Interviewer: What chemical problem does this site pose?

Designer: The target is a RelE/ParE family toxin from a type II toxin-antitoxin system of Bacillales. The site is mostly helical, with hydrophobic side chains lying among many acidic ones and a strand at one side. A binder has to cover the greasy parts while accommodating carboxylates that are costly to take out of water.

Interviewer: The target sequence is: MTKEEDNRRFSVHYTEEFSRCLDQIQAFFSEQGEEVIEWWFSKEDDMIDEIDRLLSSFPYAGEKVEQGDFKGLRCLTYGKSRHRMLNYLIFYAVYENDGAIDVINILPARSKRKRR

The starting minibinder, 79 residues long, is: MDVYVLRIFAYNADGKLRYAKPYESDDLEEAKEVLKSRGLLDEEEWKEFVNKGSPRNLTAKIYRGDNVYIVNIREYKFA

Backbone model:
Amino acid sequence: MTKEEDNRRFSVHYTEEFSRCLDQIQAFFSEQGEEVIEWWFSKEDDMIDEIDRLLSSFPYAGEKVEQGDFKGLRCLTYGKSRHRMLNYLIFYAVYENDGAIDVINILPARSKRKRR
Amino acid sequence: MDVYVLRIFAYNADGKLRYAKPYESDDLEEAKEVLKSRGLLDEEEWKEFVNKGSPRNLTAKIYRGDNVYIVNIREYKFA
Repeated sequence: MTKEEDNRRFSVHYTEEFSRCLDQIQAFFSEQGEEVIEWWFSKEDDMIDEIDRLLSSFPYAGEKVEQGDFKGLRCLTYGKSRHRMLNYLIFYAVYENDGAIDVINILPARSKRKRR
Repeated sequence: MDVYVLRIFAYNADGKLRYAKPYESDDLEEAKEVLKSRGLLDEEEWKEFVNKGSPRNLTAKIYRGDNVYIVNIREYKFA
């Protein structure tokens, strides 16, 4: 596939379902006060910019989902590295012929770390 | 297609959330009308709000009486 690609950047689009998922995350932080929701909007902006940047150049960076409600999509993990404050699973579809990506869902990564 | 999501979070004096309302539109004018209808921004304040940056991600903290409102508009490229 890479031999036939023009090394193009993919267009990254977000669905209404993704927006509804963000609303659920926002509701969680909004219950903690106005300073927390302000903080969240800054973090959301950082996250979206990173998703845009990563997937536009590397549409297959996420692993293919083999089972469950998101079977057939790809899943990218955000925030697991050095910070650990925000960890999310990002589910998306790649439309190779259109050079486009639809980001469809976001879920908190359920890290019940027993001691970290 | 570009879509704008307007989010309004209203907090009382105790810092407790009173309500949160998202609104989606492909027209910034609709977001403006929502904010005006709720008494959060008038026409002149709206122009200042959107001129401070890109409509991609705009946030304002607004005080009305004992209440605090966090208003956010973010642009998304929806499929």

What are the outcomes based on?

Designer: The structures, and every verdict on whether a mutation strengthens, weakens or preserves binding, are computed rather than measured. Each design is compared with its parent sequence, the best one up to that point.

Interviewer: Is lysine 61 to arginine tolerated without loss of affinity?

Designer: Yes, and predicted affinity even improves. Lys61, on the binder's third strand, forms a salt bridge with the target's Glu38. Arginine keeps that bridge and also rests against the glutamate, while the binder's Ser54 gains a hydrogen bond to target Asp45. The broad guanidinium group probably fits this acidic spot better. Arg61 joins the parent sequence.

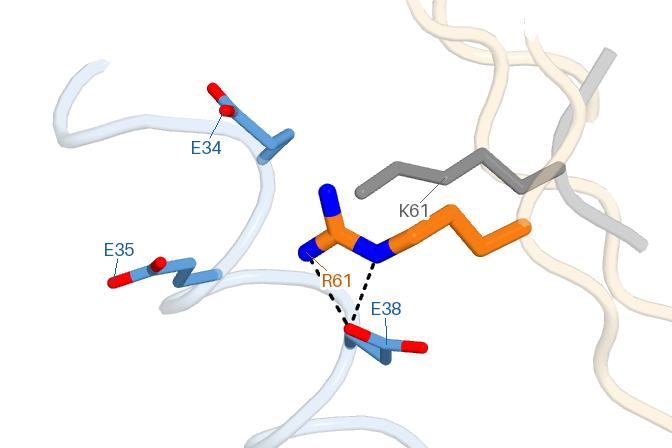
Lysine 61 to arginine near target Glu34, Glu35 and Glu38, with the old side chain gray, the new one orange and target residues blue. Dashes in these pictures mark polar contacts in a single prediction; a bond that most other predictions lack is treated as absent in the text.

Interviewer: Can I order alanine 79 to tyrosine without worrying about losing binding?

Designer: No, binding is predicted to drop. The binder's terminal Ala79 makes a backbone hydrogen bond with the target's Tyr14. Tyrosine gives that up, touching target His13 and hydrogen bonding to Asp102 instead, and the binder's Phe9 loses contact with target Gln26. The bulky ring may be awkward to accommodate here.

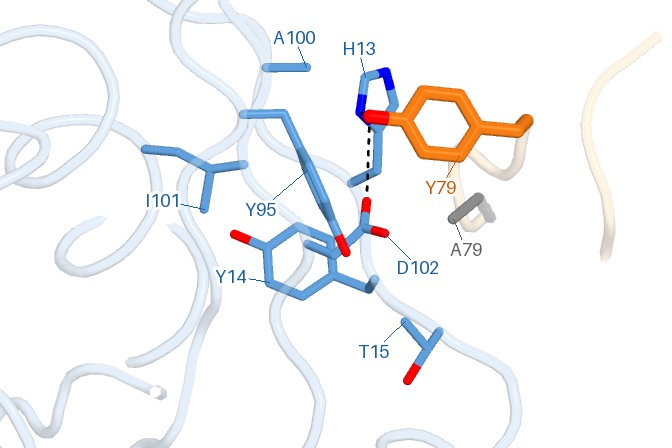
Alanine 79 to tyrosine, with target residues including His13, Tyr14 and Asp102.

Interviewer: Give me a call on proline 22 to lysine: keep, cut, or indifferent?

Designer: Keep; modelled binding improves greatly. Pro22, on the binder's second strand, has no lasting contact with the target. Lysine reaches across to form a salt bridge with target Asp23 and a hydrogen bond to Ser19. Pairing with that acid probably explains the gain, though removing a proline from a strand may also help. Lys22 is carried forward.

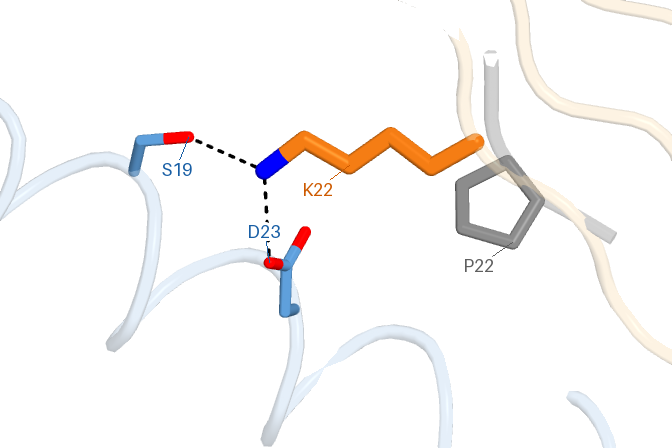
Proline 22 to lysine, with target Ser19 and Asp23.

Interviewer: Is tyrosine 76 to lysine worth synthesizing if my goal is tighter binding?

Designer: No, it is expected to bind worse. Tyr76, on the binder's fourth strand, lies against the target's Tyr14 and Leu22, whereas lysine finds no stable partner. The backbone bond from binder Lys77 to target Tyr14 also goes. The binder's Phe78 picks up target Phe18 and Leu22, apparently without making up the loss. This hydrophobic patch seems to suit a ring better than a charge.

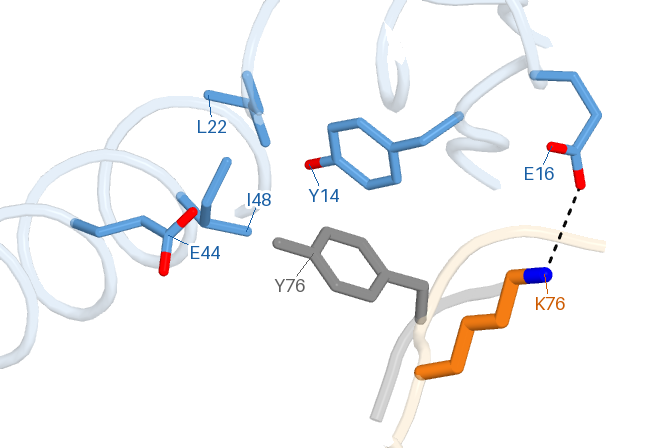
Tyrosine 76 to lysine, with target residues including Tyr14, Leu22 and Ile48.

Interviewer: Is arginine 61 to histidine harmful or helpful to the complex?

Designer: Harmful, by prediction. In the current parent sequence, Arg61 forms salt bridges with the target's Glu34 and Glu38. Histidine still touches Glu38 and hydrogen bonds to it, but the bridges disappear. Being shorter and mostly uncharged, it is probably a poorer partner for these acids.

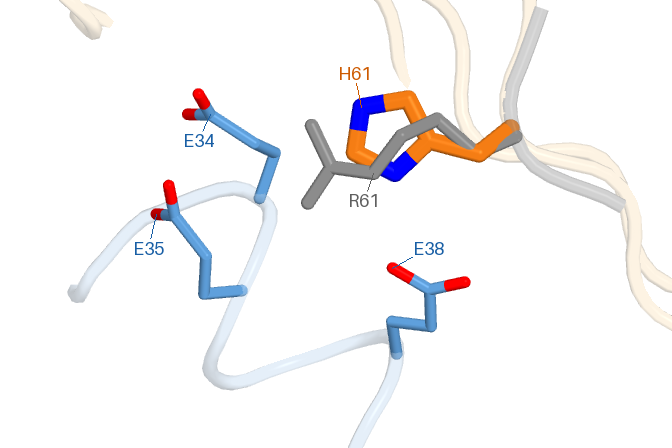
Arginine 61 to histidine, with target Glu34, Glu35 and Glu38.

Interviewer: Does alanine 79 to asparagine make a stronger binder than the parent sequence?

Designer: No, the two are predicted to be equivalent. Asparagine trades the backbone bond with target Tyr14 for a hydrogen bond to Asp102. Elsewhere, the binder's Arg7 and Tyr76 gain contact with target Ser19, and its Phe78 leaves Tyr14. Tyrosine at position 79 loses the same backbone bond, so that loss alone seems not to decide the outcome. Ala79 stays.

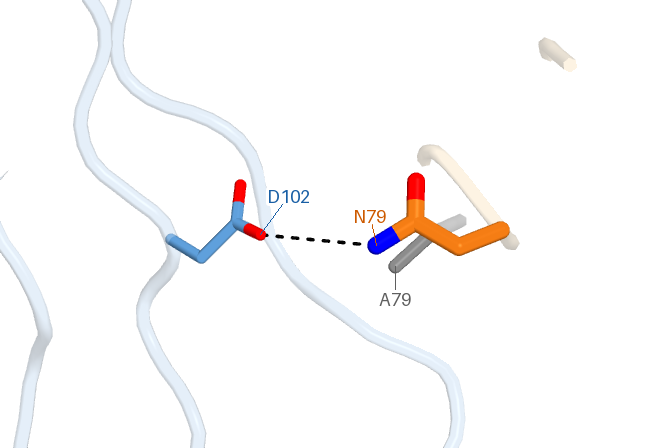
Alanine 79 to asparagine near target Asp102, with the old binder laid onto the new pose.

Interviewer: Does affinity survive phenylalanine 78 to histidine?

Designer: No, computed affinity falls. The binder's Phe78 sits against the target's Tyr14, while histidine contacts target Glu16 instead. The smaller, more polar ring may be less suited to covering an aromatic neighbour.

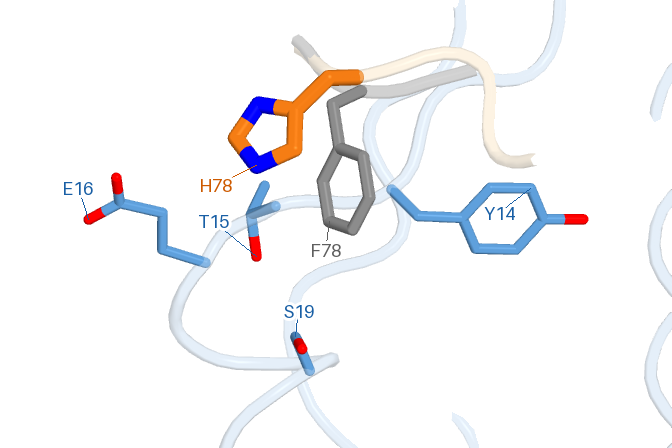
Phenylalanine 78 to histidine, with target Tyr14, Thr15, Glu16 and Ser19.

Interviewer: Could I order glycine 15 to arginine without risking binding?

Designer: Yes, binding is expected to hold steady. Gly15, in a binder loop, only grazes the target's Gly33 and Glu34. Arginine leans on Glu34 without forming a salt bridge, and the binder's Asn57 loses a hydrogen bond to target Asp45. Simply placing a positive charge near an acid appears insufficient, and Gly15 stays.

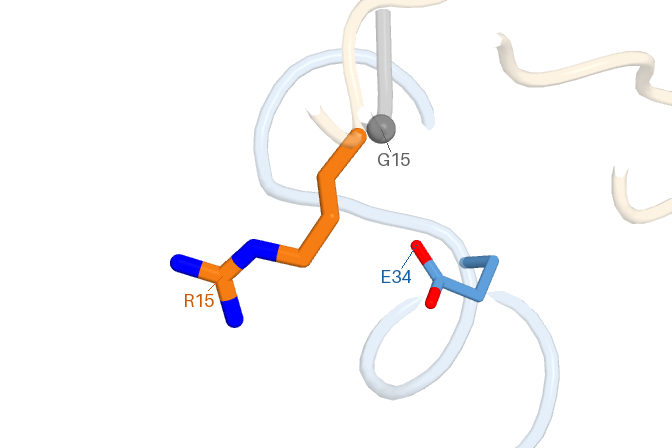
Glycine 15 to arginine, with target Glu34.

Interviewer: What is your call on arginine 7 to lysine: keep, cut, or indifferent?

Designer: Keep; predicted binding improves. From the binder's first strand, either residue forms a salt bridge with target Asp23, hydrogen bonds to Gln26 and touches Phe41. Lysine lies less closely against Gln26, and the binder's Tyr76 gains contact with target Ile48. These small differences do not clearly explain the gain. Lys7 enters the parent sequence.

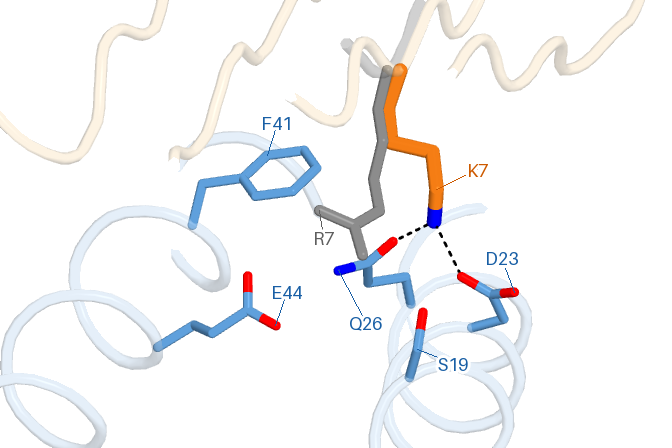
Arginine 7 to lysine, with target residues including Asp23, Gln26 and Phe41.

Interviewer: For tighter binding, is phenylalanine 78 to methionine worth making?

Designer: Probably not; binding looks unchanged in the model. Methionine preserves the contact with target Tyr14 and adds Thr15 and Glu16. A flexible nonpolar chain can apparently stand in for the ring, but it brings no advantage, so Phe78 stays.

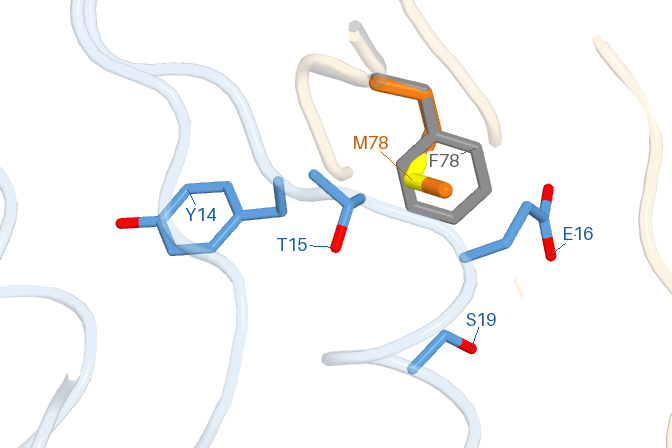
Phenylalanine 78 to methionine, with target Tyr14, Thr15, Glu16 and Ser19.

Interviewer: Does lysine 77 to asparagine help or harm the complex?

Designer: Neither; the prediction is roughly neutral. The backbone hydrogen bond with target Tyr14 persists, and asparagine adds hydrogen bonds to the target's His13 and the backbone of Val12. Such bonds may only repay the cost of taking polar groups out of water. Lys77 stays.

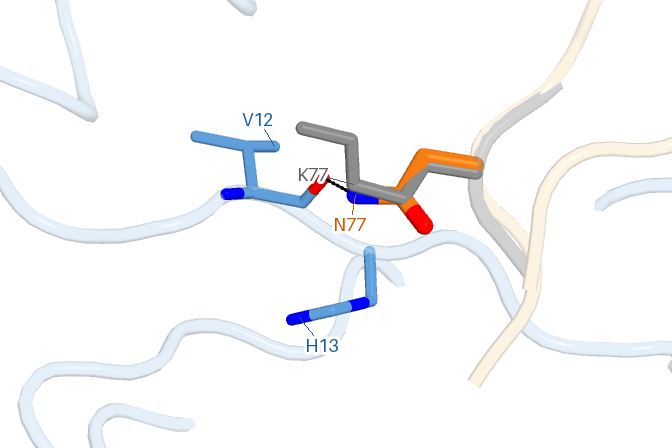
Lysine 77 to asparagine, with target Val12 and His13.

Interviewer: Is the lysine 7 to glutamine design a stronger binder than the parent sequence?

Designer: No, it is predicted to be far weaker. Glutamine retains the hydrogen bond to target Gln26 and the contact with Phe41, but loses the salt bridge with Asp23. Arginine and lysine both make that bridge, which suggests that positive charge is the important feature here.

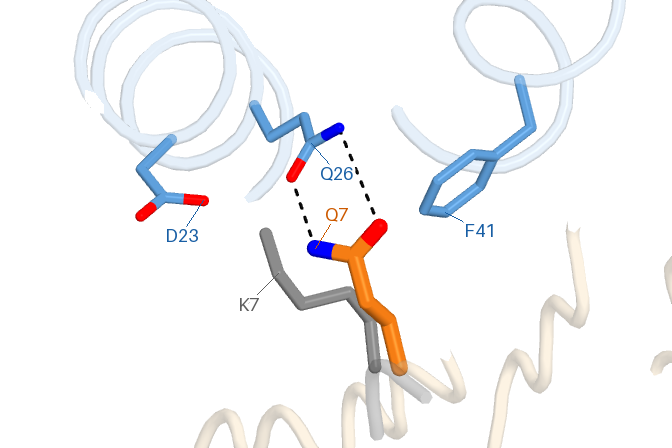
Lysine 7 to glutamine, with target Asp23, Gln26 and Phe41.

Interviewer: Is arginine 74 to tryptophan tolerated without loss of affinity?

Designer: No, affinity falls in the prediction. Arg74, on the binder's fourth strand, pairs with the target's Asp45 and lies along Ile48. Tryptophan keeps Ile48 and reaches target Tyr14, Phe18 and Leu22, but forfeits the salt bridge. Meanwhile binder Tyr76 loses target Leu22 and Ile48, and binder Phe78 loses Tyr14. The large ring seems to compete with its own neighbours for the same surface.

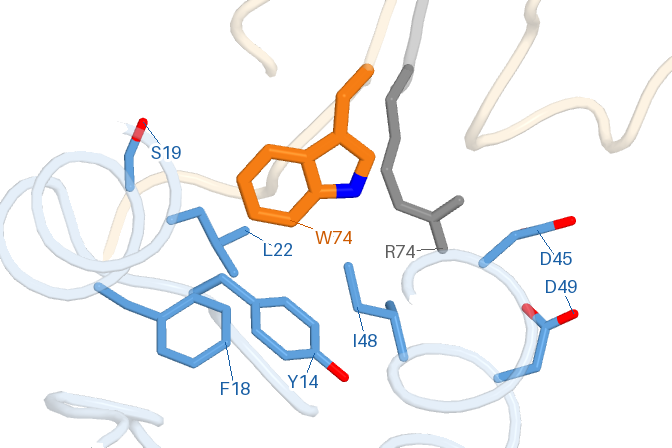
Arginine 74 to tryptophan, with target residues including Tyr14, Phe18, Leu22, Asp45 and Ile48.

Interviewer: Can I order tyrosine 11 to histidine without fear of losing binding?

Designer: Yes, modelled binding holds steady. Tyr11, on the binder's first strand, hydrogen bonds to the backbone of target Ser30 and covers Ser30, Gly33, Glu34 and Ile37. Histidine keeps the bond and still touches Gly33 and Glu34, while the binder's Leu17 settles against Ser30. That apparently preserves enough, though with no gain Tyr11 stays.

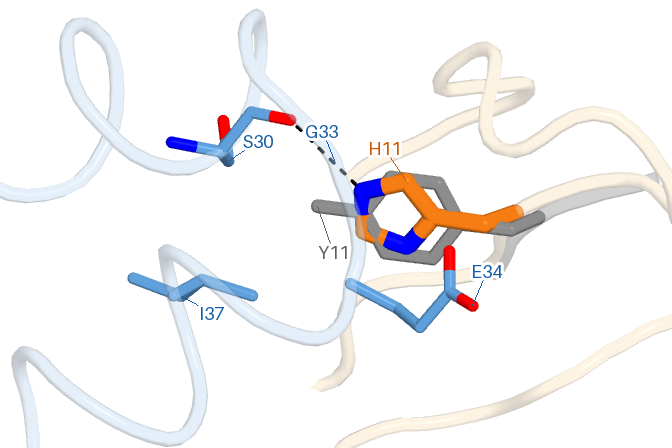
Tyrosine 11 to histidine, with target Ser30, Gly33, Glu34 and Ile37.

Interviewer: Keep, cut, or indifferent on isoleucine 70 to threonine?

Designer: Cut; predicted binding worsens sharply. Ile70, on the binder's fourth strand, nestles among the target's Glu34, Ile37, Glu38 and Phe41. Threonine reaches only Ile37 and Phe41. It is branched like isoleucine but smaller, so it probably leaves a gap while putting a hydroxyl in hydrophobic surroundings.

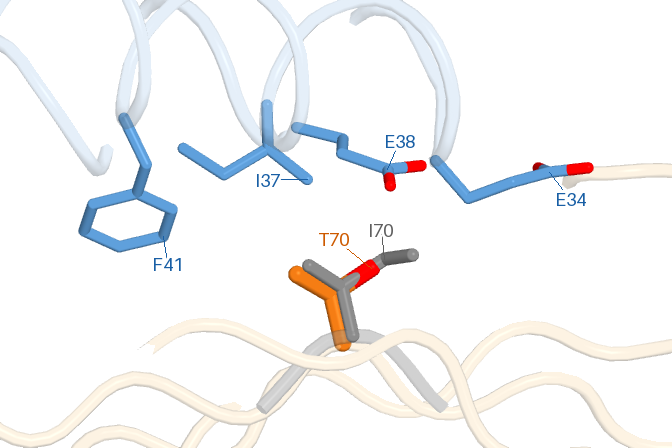
Isoleucine 70 to threonine, with target Glu34, Ile37, Glu38 and Phe41.

Interviewer: Would lysine 22 to asparagine be worth synthesizing for tighter binding?

Designer: No, it is expected to bind worse. Lysine's salt bridge with target Asp23 and hydrogen bond to Ser19 both vanish, leaving asparagine just brushing Asp23. The binder's Tyr76 also loses target Ile48. This suggests that lysine's reach and charge matter, beyond any benefit of replacing proline.

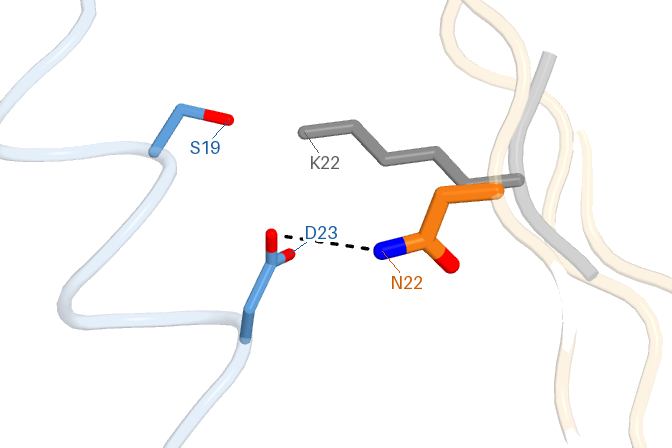
Lysine 22 to asparagine, with target Ser19 and Asp23.

Interviewer: Is tyrosine 11 to leucine helpful or harmful?

Designer: Harmful, according to the prediction. Leucine cannot hydrogen bond to the backbone of target Ser30 as tyrosine does, and it makes no persistent target contact. Among other shifts, binder Phe9 loses target Ile37 and binder Ile70 loses target Phe41. Since histidine is tolerated, this position seems to prefer a ring that can donate a hydrogen bond.

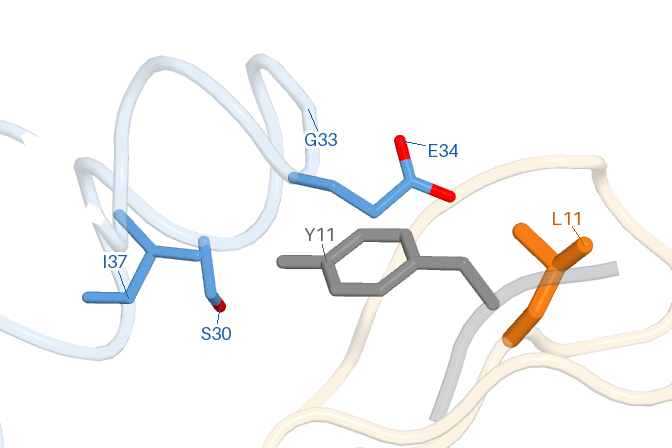
Tyrosine 11 to leucine, with target Ser30, Gly33, Glu34 and Ile37.

Interviewer: Which design comes out best overall?

Designer: The one combining lysine 61 to arginine, proline 22 to lysine and arginine 7 to lysine. It is predicted to bind far better than the start, and its interface is modelled with confidence.

Its sequence is: MDVYVLKIFAYNADGKLRYAKKYESDDLEEAKEVLKSRGLLDEEEWKEFVNKGSPRNLTARIYRGDNVYIVNIREYKFA

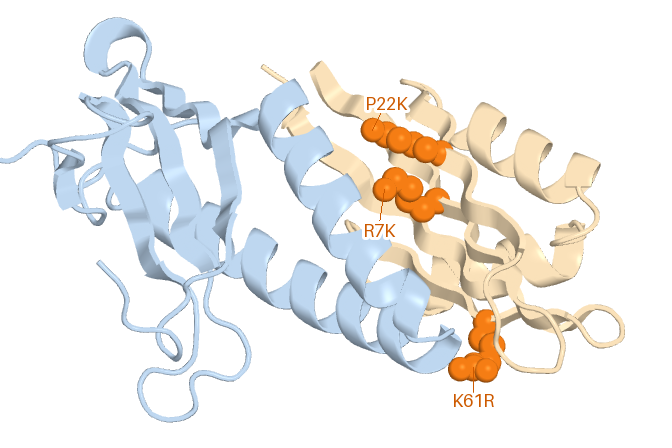
The whole final complex, with the target pale blue, the binder pale orange and the side chains that differ from the start as orange spheres.

Interviewer: What does this target want from a binder?

Designer: The predictions favor long, positive side chains that reach particular acids. Binder Lys7 and Lys22 pair with target Asp23, binder Arg61 with target Glu34 and Glu38, and binder Arg74 with target Asp45. The better cation depends on the position: lysine at 7, arginine at 61.

They also favor well-fitted hydrophobic cover: isoleucine at binder position 70 against target Ile37 and Phe41, tyrosine at 76 over target Tyr14, Leu22 and Ile48, and phenylalanine or methionine at 78. Binder position 11 suits tyrosine or histidine, bonded to the backbone of target Ser30.

They argue against neutralizing the paired charges, especially at binder position 7, and against making the hydrophobic contacts more polar, especially at 70. Leucine at 11 and bulky rings at 74 or 79 also fare poorly. Extra contacts alone, as at 77 and 78, bring no predicted gain.